The target was an R13L1/DRL21-like LRR repeat region domain-containing protein from Salix, possibly just one domain of it.

Target sequence: MCPSLSDFPEDGLGSLTQLRELDISGFSEELEAFPAGLVKSFQHLNLSGSLESLWIYGWDKLKSVPHQLQNLTALKSLTIRDFNGEEFEEALPDWLANLFSLRHLYIIGCENLKHLPSSTTIQCLSKLETLWIHGCPLLQENCRKEENGCEWPKISHIQTIEITG

Starting minibinder: RPPDIDVKALRIVFNGDRRPRDVVAYIFEADEERAERNAAGVKRLLAVPGYRVTVYRAKSYEEFARYRRQ

Every structure and outcome here was computed, and none rests on a binding measurement.

The first variant changed the binder by Arg21Ile, and predicted binding was weaker. In the starting design, our first template, this loop arginine formed a salt bridge with target Asp7. Isoleucine found no lasting partner, so losing the charge pair probably outweighed the contacts gained elsewhere.

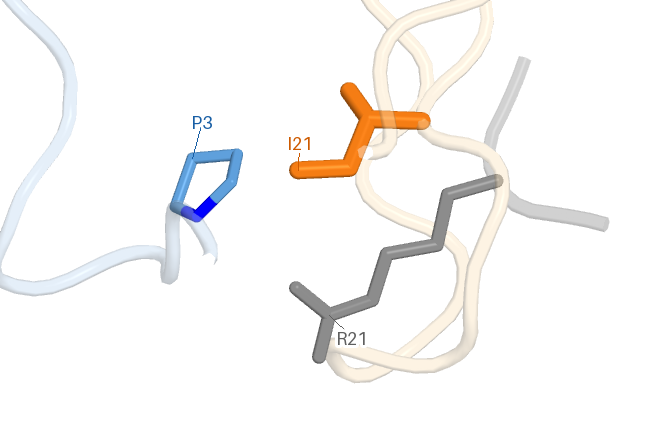
Arg21Ile near target Pro3, with the old binder laid onto the new pose; in close-ups the old side chain is gray, the new one orange and target residues blue. The close-ups each come from a single predicted structure, whose polar contacts are dashed; a bond that most other predictions lack is treated as absent in the text.

Phe14Val + Arg69Ala came out ahead in the prediction and became the template. Position 14 lay on the binder's first strand, which paired with a target strand through backbone hydrogen bonds. Phenylalanine had rested against target Phe8, Ile24, Gly26 and Phe27. The smaller valine touched target Pro35, kept the backbone bond to target Ser25 and added one to Phe27. Position 69 only grazed target Arg81 before and after. Valine suits strands and may have allowed closer pairing, though neither change was tested alone.

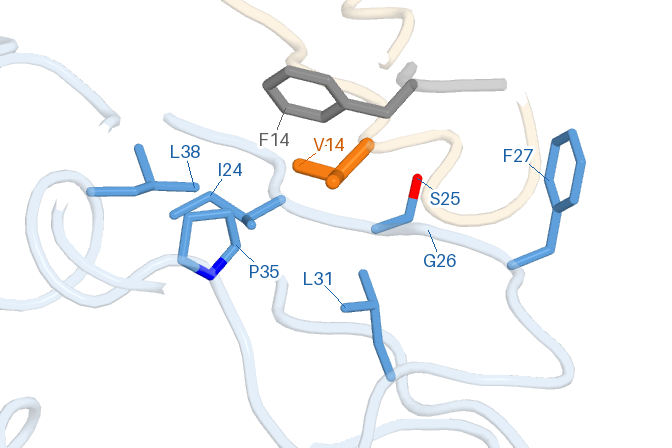
Phe14Val beside target Ile24, Ser25, Gly26, Phe27, Leu31, Pro35 and Leu38.

Leu46Phe + Arg68Tyr was expected to hurt, and the template stayed. On the binder's first helix, position 46 shifted from target Phe8 to Pro9 and Leu13. On the second helix, Arg68 had formed salt bridges with target Glu21 and Asp23 and leaned on Trp55, whereas tyrosine merely lay against Glu21. Removing a positive charge beside these acids was a plausible cost, although the phenylalanine may have shared the blame.

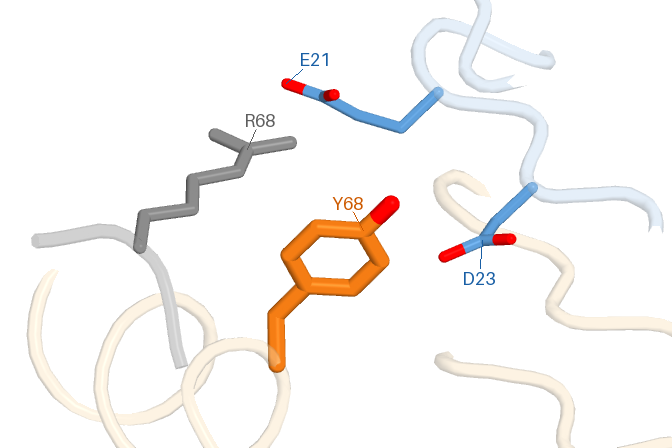
Arg68Tyr with target Glu21 and Asp23, the old binder laid onto the new pose.

With Leu45Met + Arg68Trp, predicted binding was far weaker. Methionine, on the first helix, kept the leucine's contact with target Leu16 and also reached Leu13. Tryptophan spread over target Glu21, Leu22, Asp23 and Trp55 but could form no salt bridge. Binder Arg11 gained one with target Asp23, while binder Val7 and Ile12 lost hydrophobic contacts. The result again suggested that an aromatic ring was a poor substitute for the charge at 68, without isolating that change.

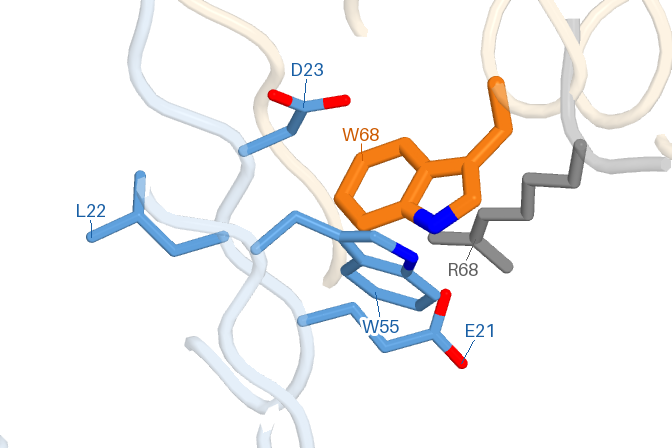
Arg68Trp with target Glu21, Leu22, Asp23 and Trp55, the old binder laid onto the new pose.

Ile12Met + Leu46Asp was predicted to be very harmful. In the template, binder Ile12 touched target Leu13 and made backbone bonds to Asp23 and Ser25, while binder Leu46 met target Phe8. The variant could not be placed reliably, so its contacts offered no explanation. A flexible side chain in the strand or a charge beside a hydrophobic patch could each have been costly.

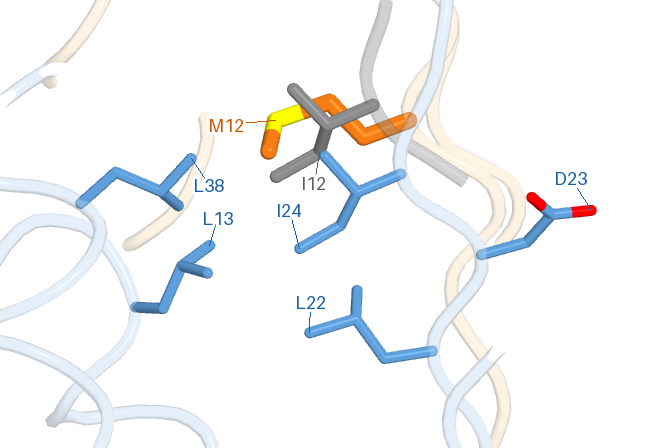
Ile12Met among target Leu13, Leu22, Asp23, Ile24 and Leu38.

Leu46Tyr, on its own, came out far behind in the prediction. The leucine's contact with target Phe8 gave way to a complex with no dependable arrangement. Since phenylalanine and aspartate had also appeared in losing variants, this helix position seemed to favor a moderately sized aliphatic side chain.

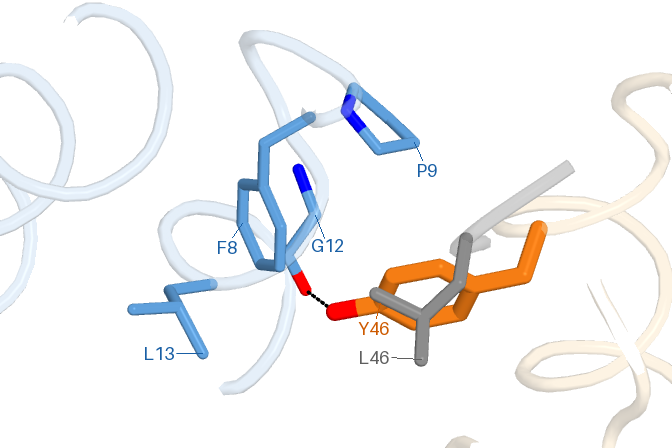
Leu46Tyr near target Phe8, Pro9, Gly12 and Leu13.

Ile12Ser was predicted to destabilize the complex greatly. The binder took up a different pose, in which serine held neither the isoleucine's contact with target Leu13 nor its backbone bonds. This single change suggested that the hydrophobic side chain helped hold the paired strands in place.

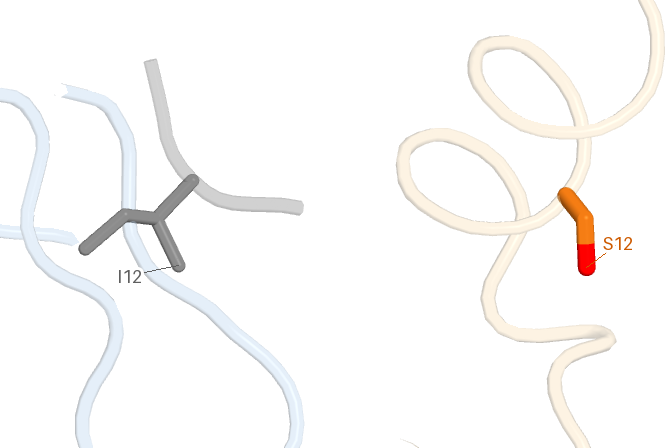
Ile12Ser, with the old binder laid onto the new pose and no target residue close enough to draw.

Ala9Tyr + Val48Arg was expected to help, and it became the new template. On the binder's first strand, alanine had only brushed target Leu19 and Glu21, whereas tyrosine lay against Glu21. In a binder loop, Val48 had touched target Asp7, Phe8 and Pro9; arginine kept Pro9 and hydrogen-bonded to the backbone of Phe8. Binder Tyr51 also gained a bond to the backbone of target Ser6. This comparison alone could not divide the credit.

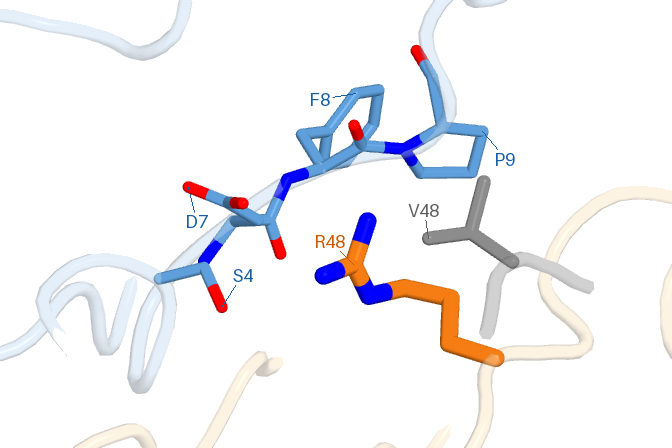
Val48Arg beside target Ser4, Asp7, Phe8 and Pro9.

Predicted binding became much weaker with Tyr9Trp + Ile12Thr. Tryptophan still rested on target Glu21. Binder Ile12 had been touching target Phe8, Leu13 and Ile24 in this template, and threonine retained only Ile24, along with the backbone bonds. Threonine is branched like isoleucine but smaller and polar, so the lost hydrophobic packing was the likelier cause.

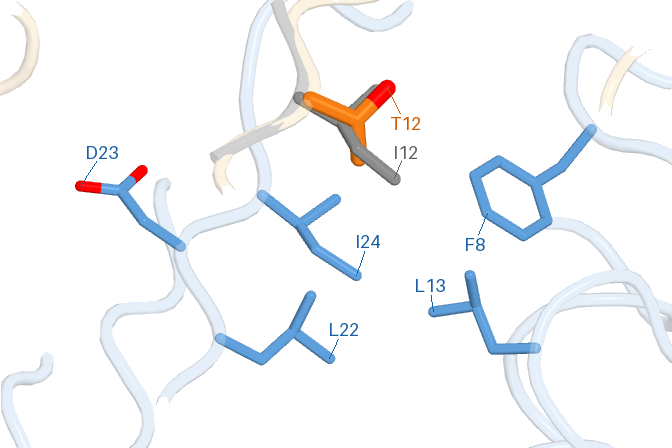
Ile12Thr among target Phe8, Leu13, Leu22, Asp23 and Ile24.

Ile12Asn + Arg48Tyr also fell far behind in the prediction. It replaced the isoleucine facing the target's hydrophobic patch and the arginine bonded to the backbone of target Phe8. No trustworthy pose emerged to show new contacts. A polar amide at 12 fitted the earlier pattern, but the tyrosine's part remained unknown.

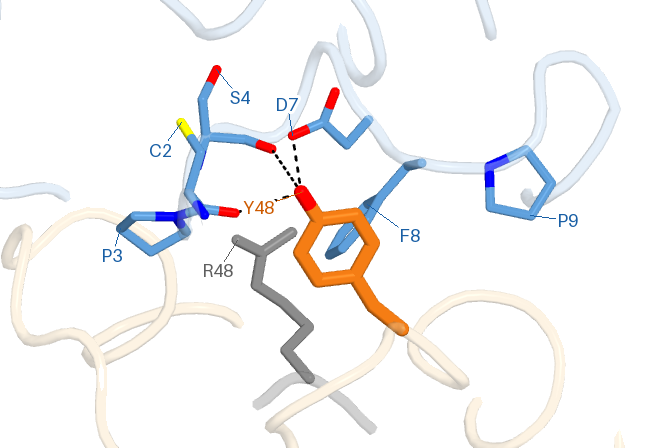
Arg48Tyr near target Cys2, Pro3, Ser4, Asp7, Phe8 and Pro9.

Val13Ile was predicted to be harmless, with no clear benefit, so it was not kept. Valine had skimmed target Ser25, and isoleucine skimmed Ser25 and Gly26. Neighboring side chains on a strand point opposite ways, which may explain why this position could accept a change so close to the sensitive Ile12.

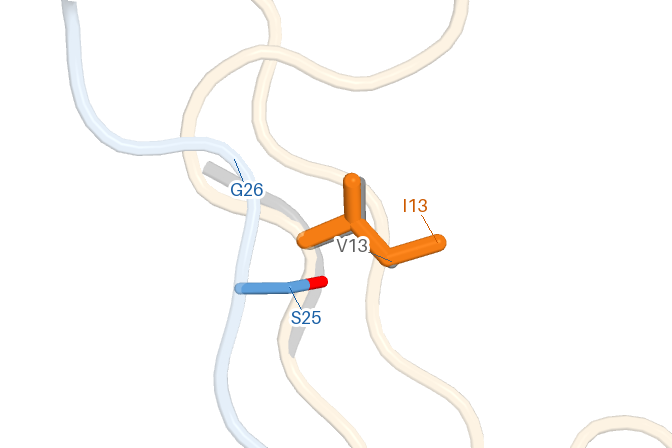
Val13Ile next to target Ser25 and Gly26.

Tyr9Met + Tyr61Phe was expected to hurt badly. Both binder tyrosines had lain against target Glu21, and Tyr61, on the second helix, had also hydrogen-bonded to it. Methionine and phenylalanine made only glancing contact, and phenylalanine lacked the hydroxyl for that bond. The residues around this glutamate appeared to matter, though their separate shares were unresolved.

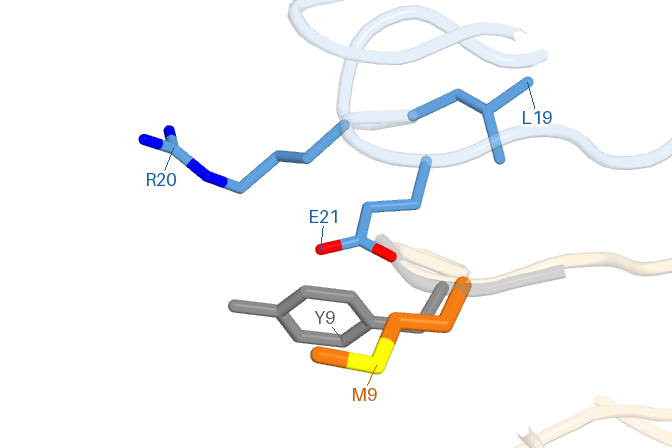
Tyr9Met near target Leu19, Arg20 and Glu21.

Asp6Arg left predicted binding about the same, and the template stood. Both side chains at this binder loop position rested against target Gln18. That partner is uncharged, which perhaps explained why reversing the charge mattered so little.

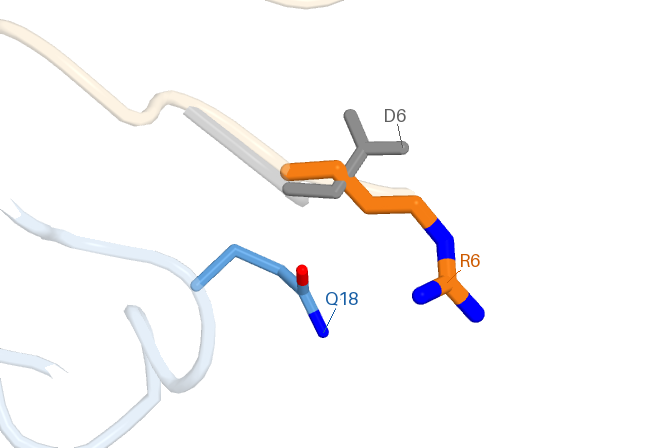
Asp6Arg beside target Gln18.

Leu10Ile + Ile12Ala was predicted to be harmful. Both strand positions kept their backbone bonds, and isoleucine at 10 touched target Leu19 as well as Leu22. Alanine, however, was too short to reach target Phe8, Leu13 or Ile24. The setback was milder than with the other replacements of Ile12, but again suggested that strand pairing needed hydrophobic packing behind it.

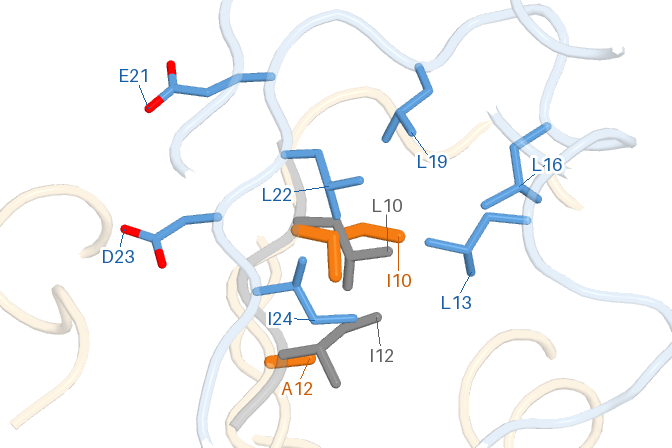
Leu10Ile + Ile12Ala with target Leu13, Leu16, Leu19, Glu21, Leu22, Asp23 and Ile24.

Arg48Val was predicted to stabilize the complex and gave the next template. Restoring valine traded the hydrogen bond to the backbone of target Phe8 for packing against Ser6, Phe8 and Pro9. Binder Val14 and Gly16 gained backbone bonds to target Phe27, and binder Tyr51 moved its hydrogen bond from target Ser6 to Asp7. A compact hydrophobic residue apparently suited this loop better. The reversal also isolated Ala9Tyr as the source of the earlier predicted gain, achieved in spite of the arginine.

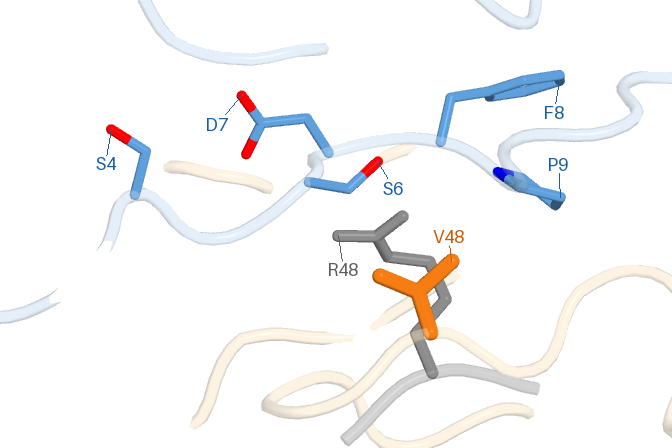
Arg48Val beside target Ser4, Ser6, Asp7, Phe8 and Pro9.

Tyr51Lys came out about level in the prediction and was not carried forward. In this binder loop, tyrosine had touched and hydrogen-bonded to target Asp7, and lysine formed a salt bridge instead. Binder Asp4 and Ile5 gained contacts, while binder Val14 and Gly16 lost their bonds to target Phe27. The gains and losses may simply have canceled.

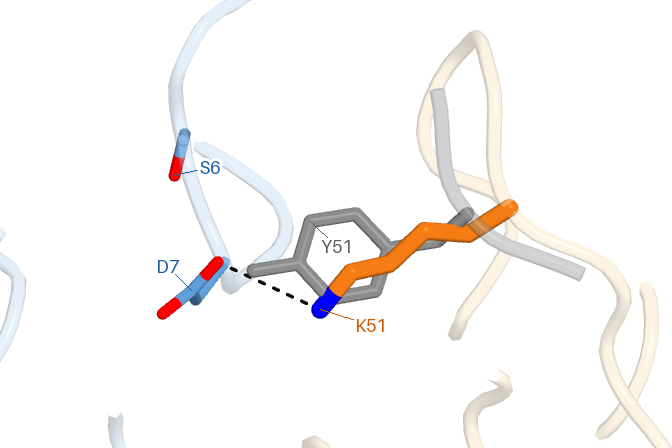
Tyr51Lys near target Ser6 and Asp7.

For Leu10Lys + Asp17Ser, predicted binding was far weaker. Binder Leu10 had nestled against target Leu19 and Leu22. Binder Asp17, in a loop, had hydrogen-bonded to target Ser28 and the backbone of Glu29, despite lying near the latter's negative charge. The variant's placement was too uncertain to read contacts from. Putting a charge among leucines was a likely penalty, but the serine could have contributed.

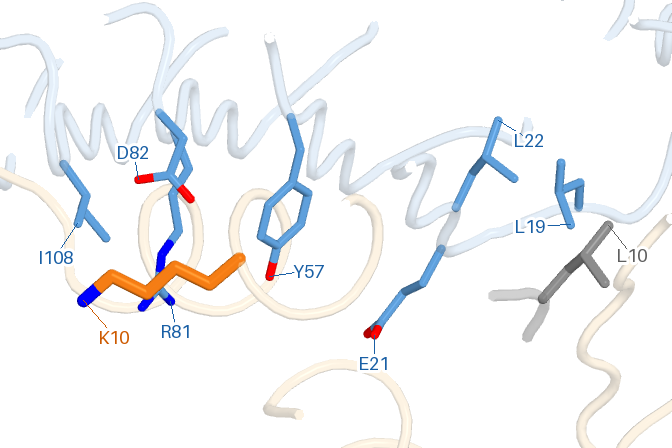
Leu10Lys laid onto the earlier design's pose, with target Leu19, Glu21, Leu22, Tyr57, Arg81, Asp82 and Ile108.

The best design overall was the template left by Arg48Val, which differed from the start by Ala9Tyr + Phe14Val + Arg69Ala. It came out far ahead of the start in the prediction, with a confidently modelled interface.

Final minibinder: RPPDIDVKYLRIVVNGDRRPRDVVAYIFEADEERAERNAAGVKRLLAVPGYRVTVYRAKSYEEFARYRAQ

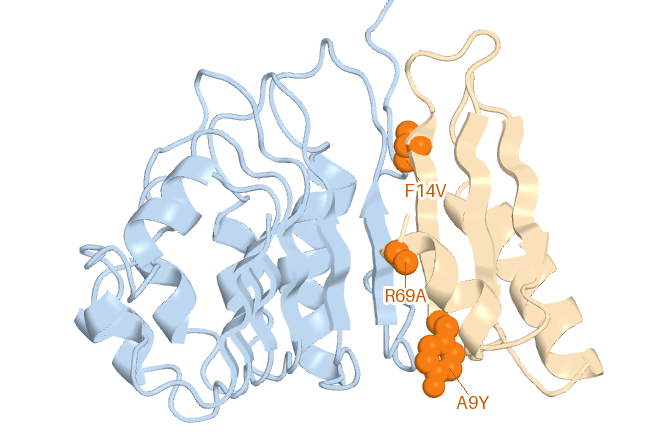
The whole final complex, with the target pale blue, the binder pale orange and side chains that differ from the start as orange spheres.

For this target, the predictions favored a binder whose residues 7 to 16 ran alongside target Leu19 to Phe27, joined by backbone hydrogen bonds and backed by aliphatic side chains. Binder Ile12, facing target Leu13 and Ile24, was the clearest preference, since every variant replacing it lost ground. Leucine at 10, valine at 14 and 48, and leucine at 45 and 46 completed the favored hydrophobic set.

Around the target's acids, the predictions favored tyrosines at binder positions 9 and 61 against Glu21, arginine at 68 for Glu21 and Asp23, and arginine at 21, which began as a partner of Asp7. Position 51 accepted tyrosine or lysine, and positions 6 and 13 tolerated the changes tried. The predictions argued against small or polar residues at 12 and tyrosine at 46. Less directly, because those changes came in pairs, they also argued against a charge at 10 or 46 and an aromatic ring in place of Arg68.